The target is a PepSY domain-containing protein from Bradyrhizobium.

Target sequence: MNPHALIHKLAAFKGWQLIKAIDDIKSIVEPLGYSVNVTGGLVNVGSIDNEPTRLNVRIDADSIIKSFSIG

Starting antibody Fv, with VH and VL each numbered sequentially: VH: QVHLVQSGSELKKPGASVKVSCKASGYTFTKKIMKWVRQAPGQGLEWMGWIDPKLGLPAYAQGFTGRFVFSLDTSVDTAFLEISSLKTEDTGIYYCATGEGNIDDEDGDYVFNLEVWGRGTLVTVSS VL: QSVLTQPPSASGTPGQSVNISCSGSSSNIEKPHVYWYQQLPGTAPKLLIYRNNQRPSGVPDRFSGSKSDTSASLAISGLRSEDEADYYCATVDIFLGVVLFGGGTKLTVL

This is the structural model for those sequences.
């Protein structure tokens, strides 16, 4: 699947509480070979690596999903 | 102000082709996903899919993966729907739609929201 | 069969309230977000409610949305004759990557 098409599809989860969406997100992306990484919130450790099969899910302090990226 | 102007109605025979246009204004064309929705006569709304105008990347709902082609011309801020090998069941109103959110905005889903609609193009396919 | 079920019709008198229901009759999956569209006769649909209960700018507060696990409701208070229209609920089927529309409810204001 085109990574940009995947990110556009996942944008439907923006505004969800992470806990309500995370199992569905994994069900979509793990069969495609992606691992799921959560970033943001109260504790966020930046990474300088770039994993082409890592889906990054960014959340805010209330665990609301804000964005998706691959890398 | 985001605004979508669609081409006029079409009367076609089975087996012909049609190309419906949707001219956008009031925003940067490549920043918003363009969506297409069909409404058959006397029936409800039916999602057809979308096109990413920055990448030229379309996605089609099941049932629209054959004779239906989304395309665009970014030099004139226009999206197109082409239907080939027309059948009588293709008769309906075809809407383009977009949202207030841009691709990559944090504030919500920009793919599946239908905030601004064109007026629709009636396509009639009749022997 | 339709994933989202709406009553085919609803009615009320001016000044009254009406609720239009939308239920997922064939799915075990919790609905992500529910949208409502108004279609006045002979016009394109117009977004009334997004993200279950949010109103776009210009939509009066007499239109309100609510959602439970498997159903949603559009409430219209203070009915006016100009509210006579078709109303569609919609949700996103994320696994299919599509918008699913309900069959529509024709509202008559008597």
């Amino acid at each position: 699947m085109n990574p940009h098409a995947l990110i556009h599809k996942l944008a439907a989860f923006k505004g969800w509480q992470l806990i309500k969406a995370i199992d569905d997100i994994k069900s979509i992306v793990e069969p495609l070979g992606y691992s799921v990484n959560v970033t943001g919130g109260l504790v966020n450790v930046g990474s300088i690596d770039n994993e082409p099969t890592r889906l990054n899910v960014r959340i805010d302090a209330d665990s609301i999903i804000k964005s998706f990226s691959i890398g | 102000q985001v605004h979508l102007v669609q081409s006029g109605s079409e009367l076609k025979k089975p087996g012909a082709s049609v190309k419906v246009s949707c001219k956008a204004s009031g925003y940067t064309f490549t920043k918003k996903i363009m969506k297409w929705v069909r409404q058959a006569p006397g029936q409800g709304l039916e999602w057809m899919g979308w096109i990413d105008p920055k990448l030229g990347l379309p996605a089609y709902a099941q049932g629209f993966t054959g004779r239906f082609v989304f395309s665009l011309d970014t030099s004139v801020d226009t999206a197109f729907l082409e239907i080939s090998s027309l059948k009588t069941e293709d008769t309906g109103i075809y809407y383009c739609a977009t949202g207030e959110g841009n691709i990559d905005d944090e504030d919500g889903d920009y793919v599946f929201n239908l905030e601004v609609w064109g007026r629709g193009t009636l396509v009639t396919v009749s022997s | 069969q339709s994933v989202l079920t709406q009553p085919p019709s609803a009615s009320g008198t001016p000044g009254q309230s009406v609720n239009i229901s939308c239920s997922g009759s064939s799915s075990n999956i919790e609905k992500p977000h529910v949208y409502w569209y108004q279609q006045l006769p002979g016009t394109a649909p117009k977004l009334l409610i997004y993200r279950n209960n949010q109103r776009p700018s210009g939509v009066p507060d007499r239109f309100s949305g609510s959602k439970s696990d498997t159903s949603a409701s559009l409430a219209i208070s203070g009915l006016r004759s100009e509210d006579e229209a078709d109303y569609y609920c919609a949700t996103v089927d994320i696994f299919l990557g599509v918008v699913l529309f309900g069959g529509g409810t024709k509202l008559t204001v008597l």

All structures and binding outcomes here come from computation, and none has been measured.

Problem: How does the starting design, our first template, respond to VH Y110I in CDR-H3 together with VL K31M in CDR-L1?

Solution: Predicted binding is much weaker, and the template stays. VH Y110 hydrogen-bonds to target H8 and rests against H8 and A11, both helical, while VL K31 only grazes target W16. The variant has no reliable modelled pose. Isoleucine lacks tyrosine's ring and hydroxyl, a plausible cause, although the pair does not isolate it.

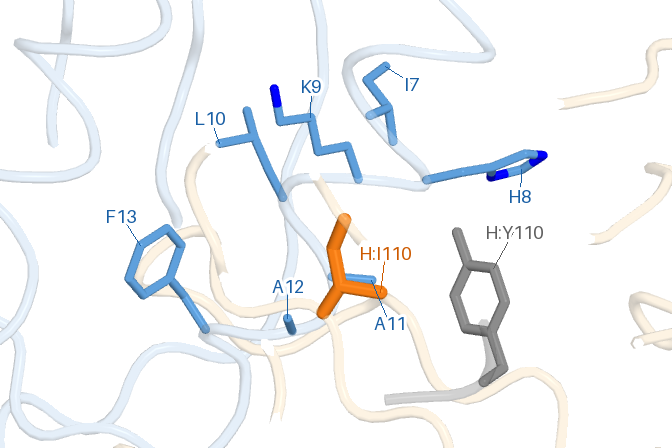
VH Y110I overlaid on the template's pose near target H8 and A11, with the old side chain gray, the new one orange and target residues blue. These views use one predicted model apiece and draw its polar contacts as dashes; some don't hold up in repeat predictions, and the text doesn't count them.

Problem: What follows from VH I103V and VH F112I, both in CDR-H3?

Solution: The pair is predicted to diminish binding sharply and is dropped. VH I103 brushes target H8, and VH F112 lies against target K9 and A12. Both replacements are smaller and might leave gaps, but the variant cannot be placed with confidence, and neither mutation can be blamed individually.

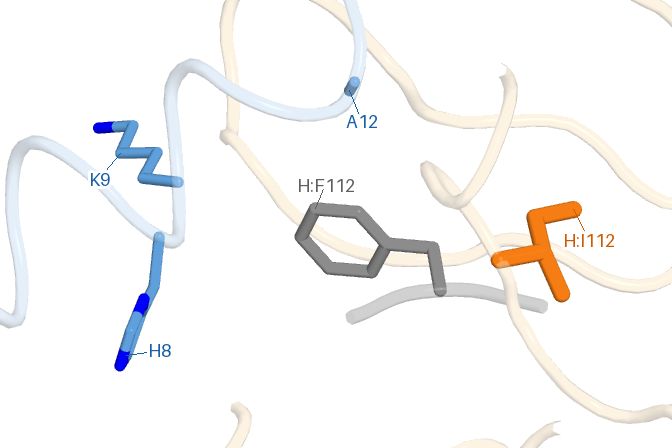
VH F112I overlaid on the template's pose beside target H8, K9 and A12.

Problem: What does VH F112Y do by itself?

Solution: Predicted binding is stronger, so this variant becomes the template. The ring keeps its contact with target A12 but no longer packs against K9, and VL I94 likewise trades target K9 for A12. Tyrosine preserves the aromatic shape and adds a hydroxyl, which may suit a spot beside a lysine, though these contact shifts do not clearly explain the gain.

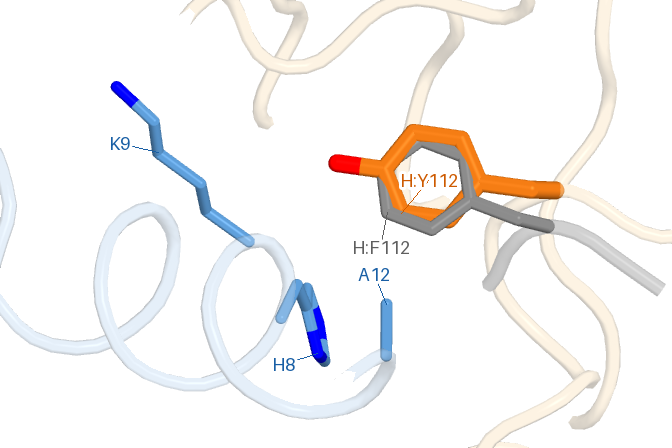
VH F112Y with target H8, K9 and A12.

Problem: How does VH I33R, in CDR-H1, compare with the template?

Solution: It is predicted to diminish binding greatly, and I33 stays. The isoleucine sits against target H8, whereas the arginine variant yields no dependable pose. A long, charged side chain is probably hard to accommodate among the binder residues surrounding that histidine.

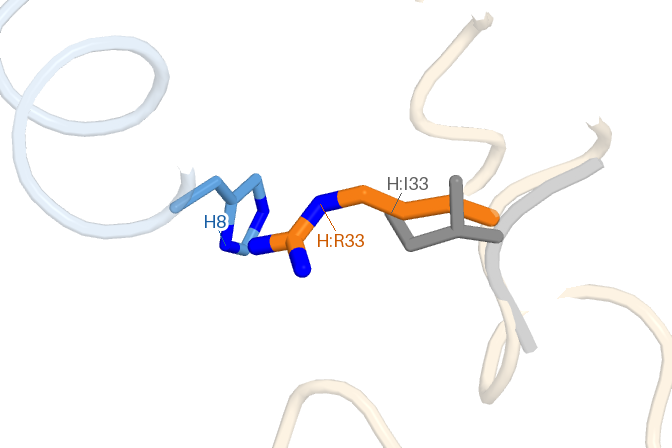
VH I33R overlaid on the template's pose next to target H8.

Problem: What is the effect of VH Y110R?

Solution: Predicted binding is far weaker, and the mutation is discarded. Tyrosine supplies a hydrogen bond to target H8 and packing against H8 and A11; with arginine, the pose is uncertain. Arginine can donate hydrogen bonds too, so that ability alone seems insufficient without a neutral aromatic ring.

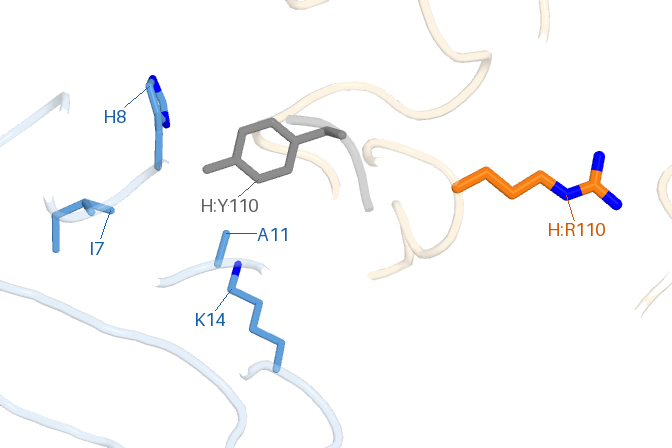
VH Y110R overlaid on the template's pose among target I7, H8, A11 and K14.

Problem: How does the design fare with VH I103Y?

Solution: Predicted binding is much weaker, so the template is unchanged. Isoleucine only skims target H8, while tyrosine packs against it. The contacts do not explain the loss, though the larger ring might disturb CDR-H3 or its neighbors. Added contact need not mean a better design.

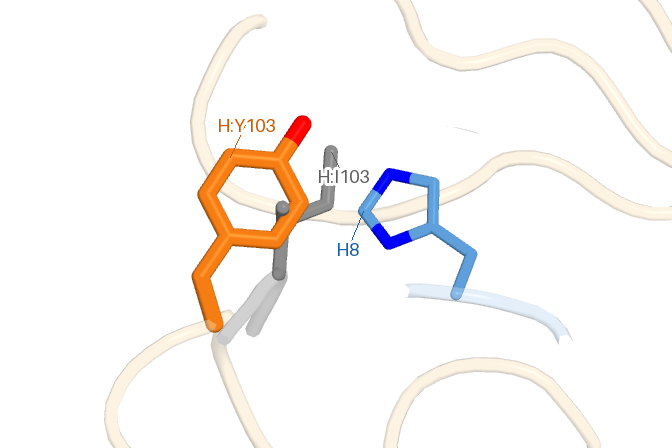
VH I103Y beside target H8.

Problem: What happens when VH E106D shortens an acidic side chain in CDR-H3?

Solution: The mutation is predicted to boost binding and joins the template. In the preceding template, E106 makes only glancing contact with target K14, in a loop, and R58 and K66, on strands. D106 just grazes K14. Aspartate keeps a negative charge near this basic patch with less flexibility, which may help, but no new contact accounts for the gain.

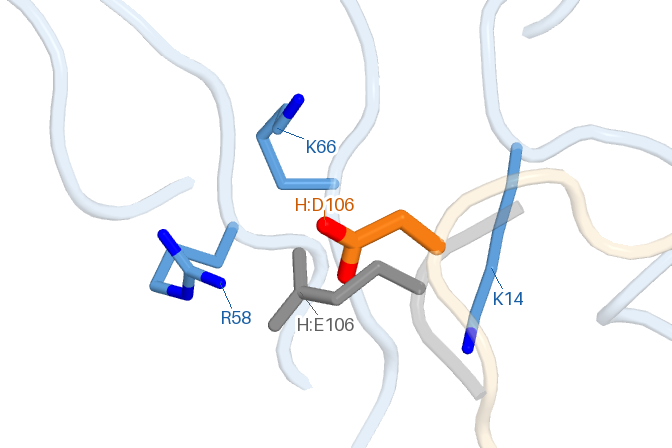
VH E106D with target K14, R58 and K66.

Problem: What does VH Y110L do to predicted binding?

Solution: It is far weaker, and Y110 is retained. No trustworthy pose emerges to replace tyrosine's contacts with target H8 and A11. Leucine is hydrophobic but has neither a flat ring nor a hydroxyl. Taken with the isoleucine and arginine variants, this suggests that the site needs tyrosine's combination of shape and polarity.

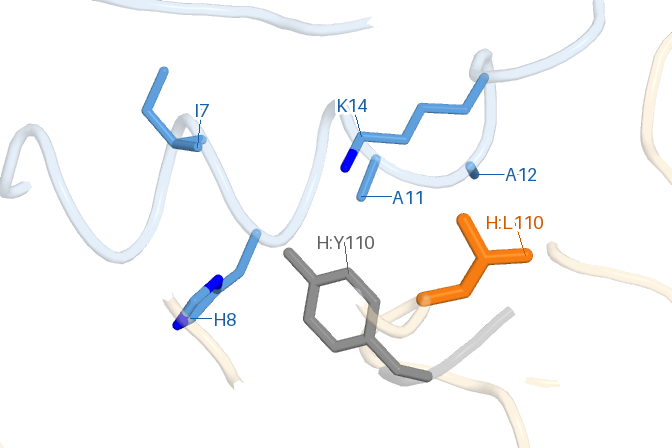
VH Y110L among target I7, H8, A11, A12 and K14.

Problem: What comes of pairing the reversal VH D106E with VL I94Y in CDR-L3?

Solution: Predicted binding is weaker, and neither mutation is kept. Where VH D106 brushes target K14, glutamate reaches K66 and forms a salt bridge. VL Y94 contacts target A12, F13 and W16, just as isoleucine does. The loss agrees with the earlier preference for aspartate, despite the salt bridge, but tyrosine's share is unknown.

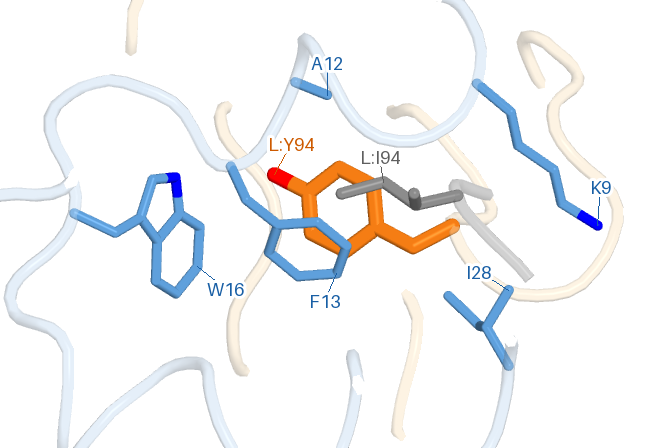
VL I94Y with target K9, A12, F13, W16 and I28.

Problem: How does VL G97R, also in CDR-L3, turn out?

Solution: Arginine is predicted to diminish binding severely, so glycine remains. VL G97 lies just within reach of target K9, and the variant has no well-defined pose. Arginine could crowd this spot, repel the lysine or disfavor a loop shape that glycine allows.

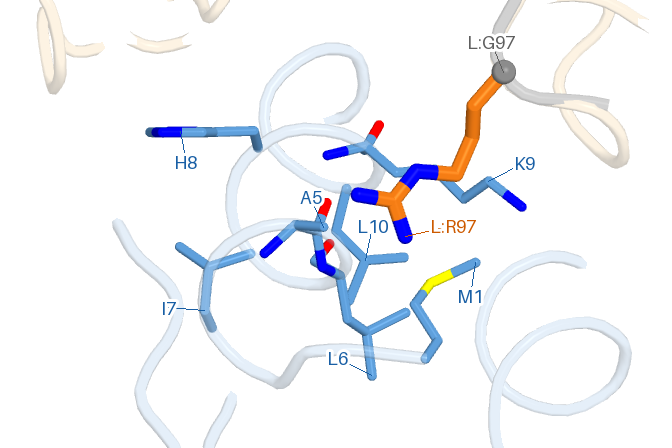
VL G97R overlaid on the template's pose near target A5, H8, K9 and their neighbors.

Problem: What results from VH L55E in CDR-H2 combined with VL I94P?

Solution: Predicted binding is stronger, and both mutations enter the template. VH E55 packs against target H4 as leucine did, now placing an acid beside the histidine. VL P94 keeps target F13 but gives up A12 and W16, while VL H33 gains a hydrogen bond to the backbone of target G15. Proline may steady CDR-L3, although the credit cannot be divided between the two.

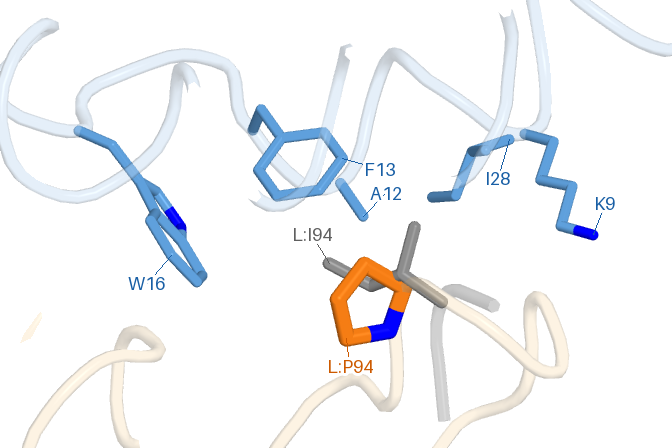
VL I94P with target K9, A12, F13, W16 and I28.

Problem: What is the outcome of VL F95Y in CDR-L3?

Solution: Predicted binding is about the same, and the template keeps F95. Either residue hydrogen-bonds through its backbone to target K9 and lies against helical target D24 and I28. Tyrosine also reaches target S27, to no evident benefit. The shared ring and backbone probably do the work.

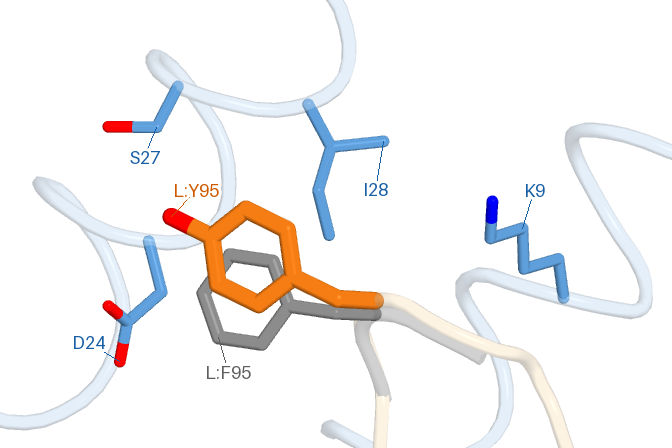
VL F95Y with target K9, D24, S27 and I28.

Problem: How does VH D104S, in CDR-H3, affect the design?

Solution: It leaves predicted binding essentially unchanged and is not adopted. Aspartate lightly touches target I7 and H8, and serine lightly touches target K14. Neither small side chain engages firmly, so the charge here appears dispensable.

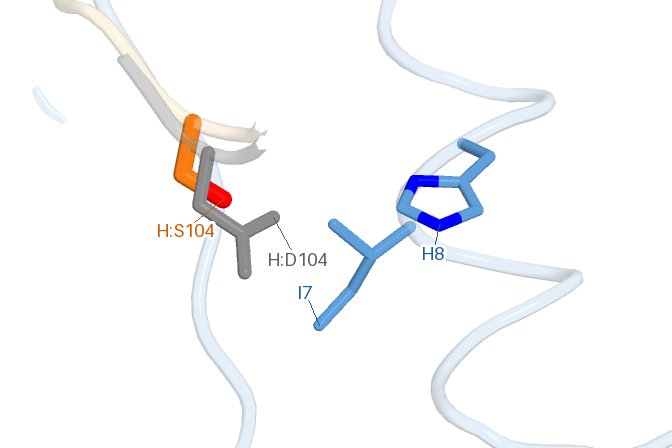
VH D104S near target I7 and H8.

Problem: What do VH E100L in CDR-H3 and VL P32G in CDR-L1 do together?

Solution: They are predicted to diminish binding greatly and are set aside. VH position 100 has no persistent target contact with either residue, and VL position 32 grazes target W16 both before and after. The losses lie elsewhere: VH G108 drops its backbone hydrogen bond to target K14, and VL H33 loses its hydrogen bond and packing with target G15. Either mutation may unsettle the loops that position those residues.

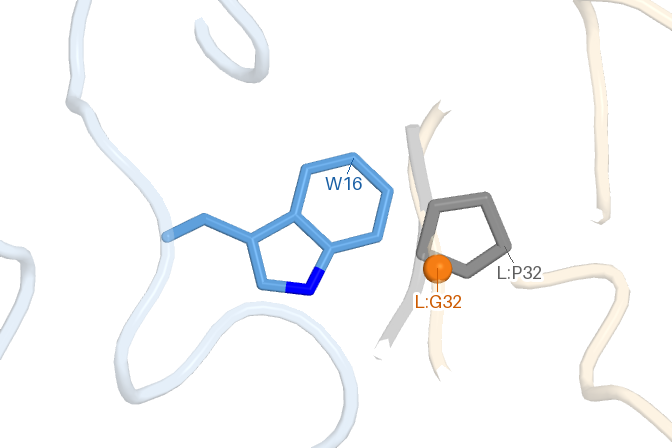
VL P32G beside target W16.

Problem: How does the template respond to VH D104Y plus VL H33F in CDR-L1?

Solution: The pair is predicted to boost binding and gives the new template. Where aspartate merely brushed target I7 and H8, VH Y104 packs against both and hydrogen-bonds to target H4. VL F33 gives up histidine's hydrogen bond to target G15 but covers both G15 and W16. VH Y110 also gains packing against target K14, while VH G108 loses its backbone bond to that lysine. Broader aromatic contact plausibly outweighs the lost bonds, though neither mutation is tested alone.

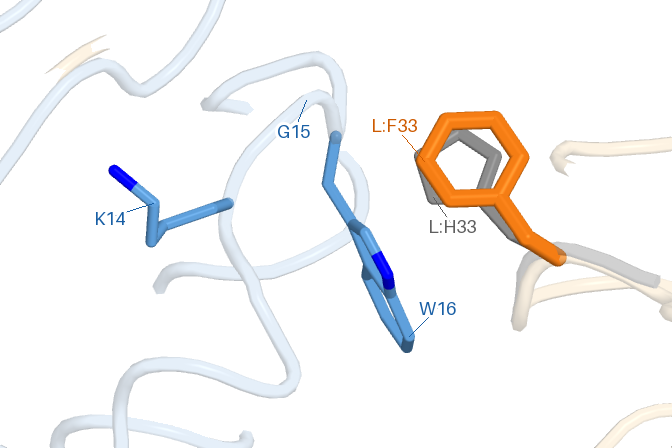
VL H33F with target K14, G15 and W16.

Problem: What does VH D105E, in CDR-H3, change?

Solution: Predicted binding holds roughly level, and D105 stays. Both residues hydrogen-bond to target K14 through their backbone, which probably makes side-chain length unimportant. VH G108 regains its backbone bond to K14, while VH Y110 loses its packing there.

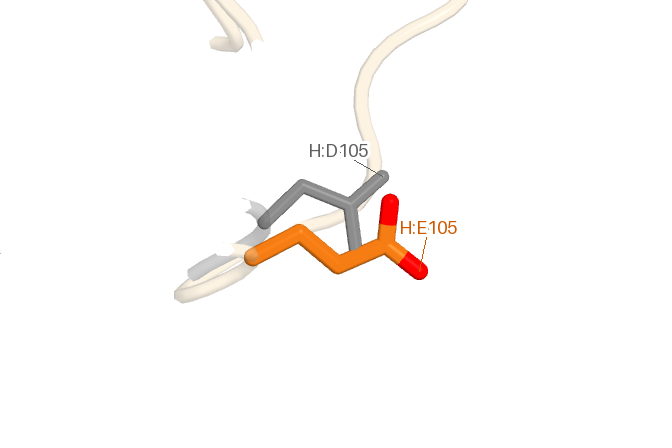
VH D105E, with no target residue close enough to be drawn.

The best design overall carries VH L55E, D104Y, E106D and F112Y with VL H33F and I94P. Its predicted binding is much stronger than that of the starting design, and its interface is modelled with confidence.

Final sequence: VH: QVHLVQSGSELKKPGASVKVSCKASGYTFTKKIMKWVRQAPGQGLEWMGWIDPKEGLPAYAQGFTGRFVFSLDTSVDTAFLEISSLKTEDTGIYYCATGEGNIYDDDGDYVYNLEVWGRGTLVTVSS VL: QSVLTQPPSASGTPGQSVNISCSGSSSNIEKPFVYWYQQLPGTAPKLLIYRNNQRPSGVPDRFSGSKSDTSASLAISGLRSEDEADYYCATVDPFLGVVLFGGGTKLTVL

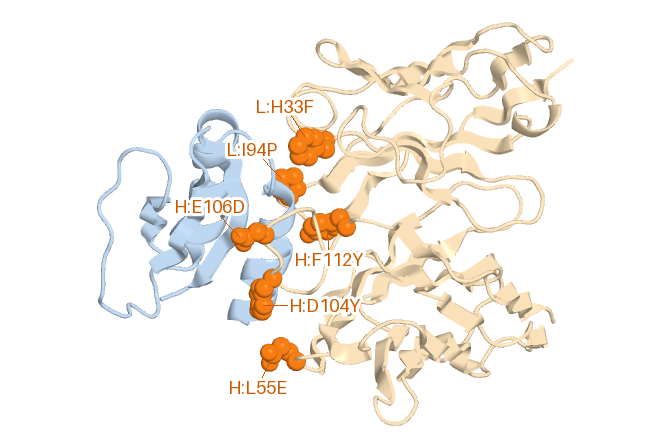
The whole final complex, with the target pale blue, the binder pale orange and side chains that differ from the start as orange spheres.

The predictions favor a binder that surrounds target H8 and its helix with aromatic and hydrophobic side chains. In the final model, VH I33, W50, Y104, Y110 and V111 pack against that histidine, while VH D52 and Y110 hydrogen-bond to it. Tyrosine is preferred at VH 110, and also at VH 112, where it covers target A12 and now hydrogen-bonds to the backbone of target K9. Near the start of the helix, VH E55, L57 and Y104 meet target H4.

Further along the target, the favored design sets VL P94 against F13, VL F33 against G15 and W16, and an aromatic ring at VL 95 against D24 and I28. The residues at VL 33 and 94, like those at VH 55 and 104, were adopted in pairs, so their individual value is uncertain. A short acid suits VH 106, which in the final model forms a salt bridge with target R58 and, like VH D105, bonds through its backbone to target K14. VL K31 pairs with target D24.

The predictions argue against arginine at VH 33, VH 110 or VL 97, aliphatic replacements for VH Y110, and tyrosine at VH 103. They also disfavor shrinking VH I103 and the ring at VH 112 together, or changing VH E100 and VL P32 together to leucine and glycine. Residues that hardly touch the target can still matter, probably by holding the binding loops in shape.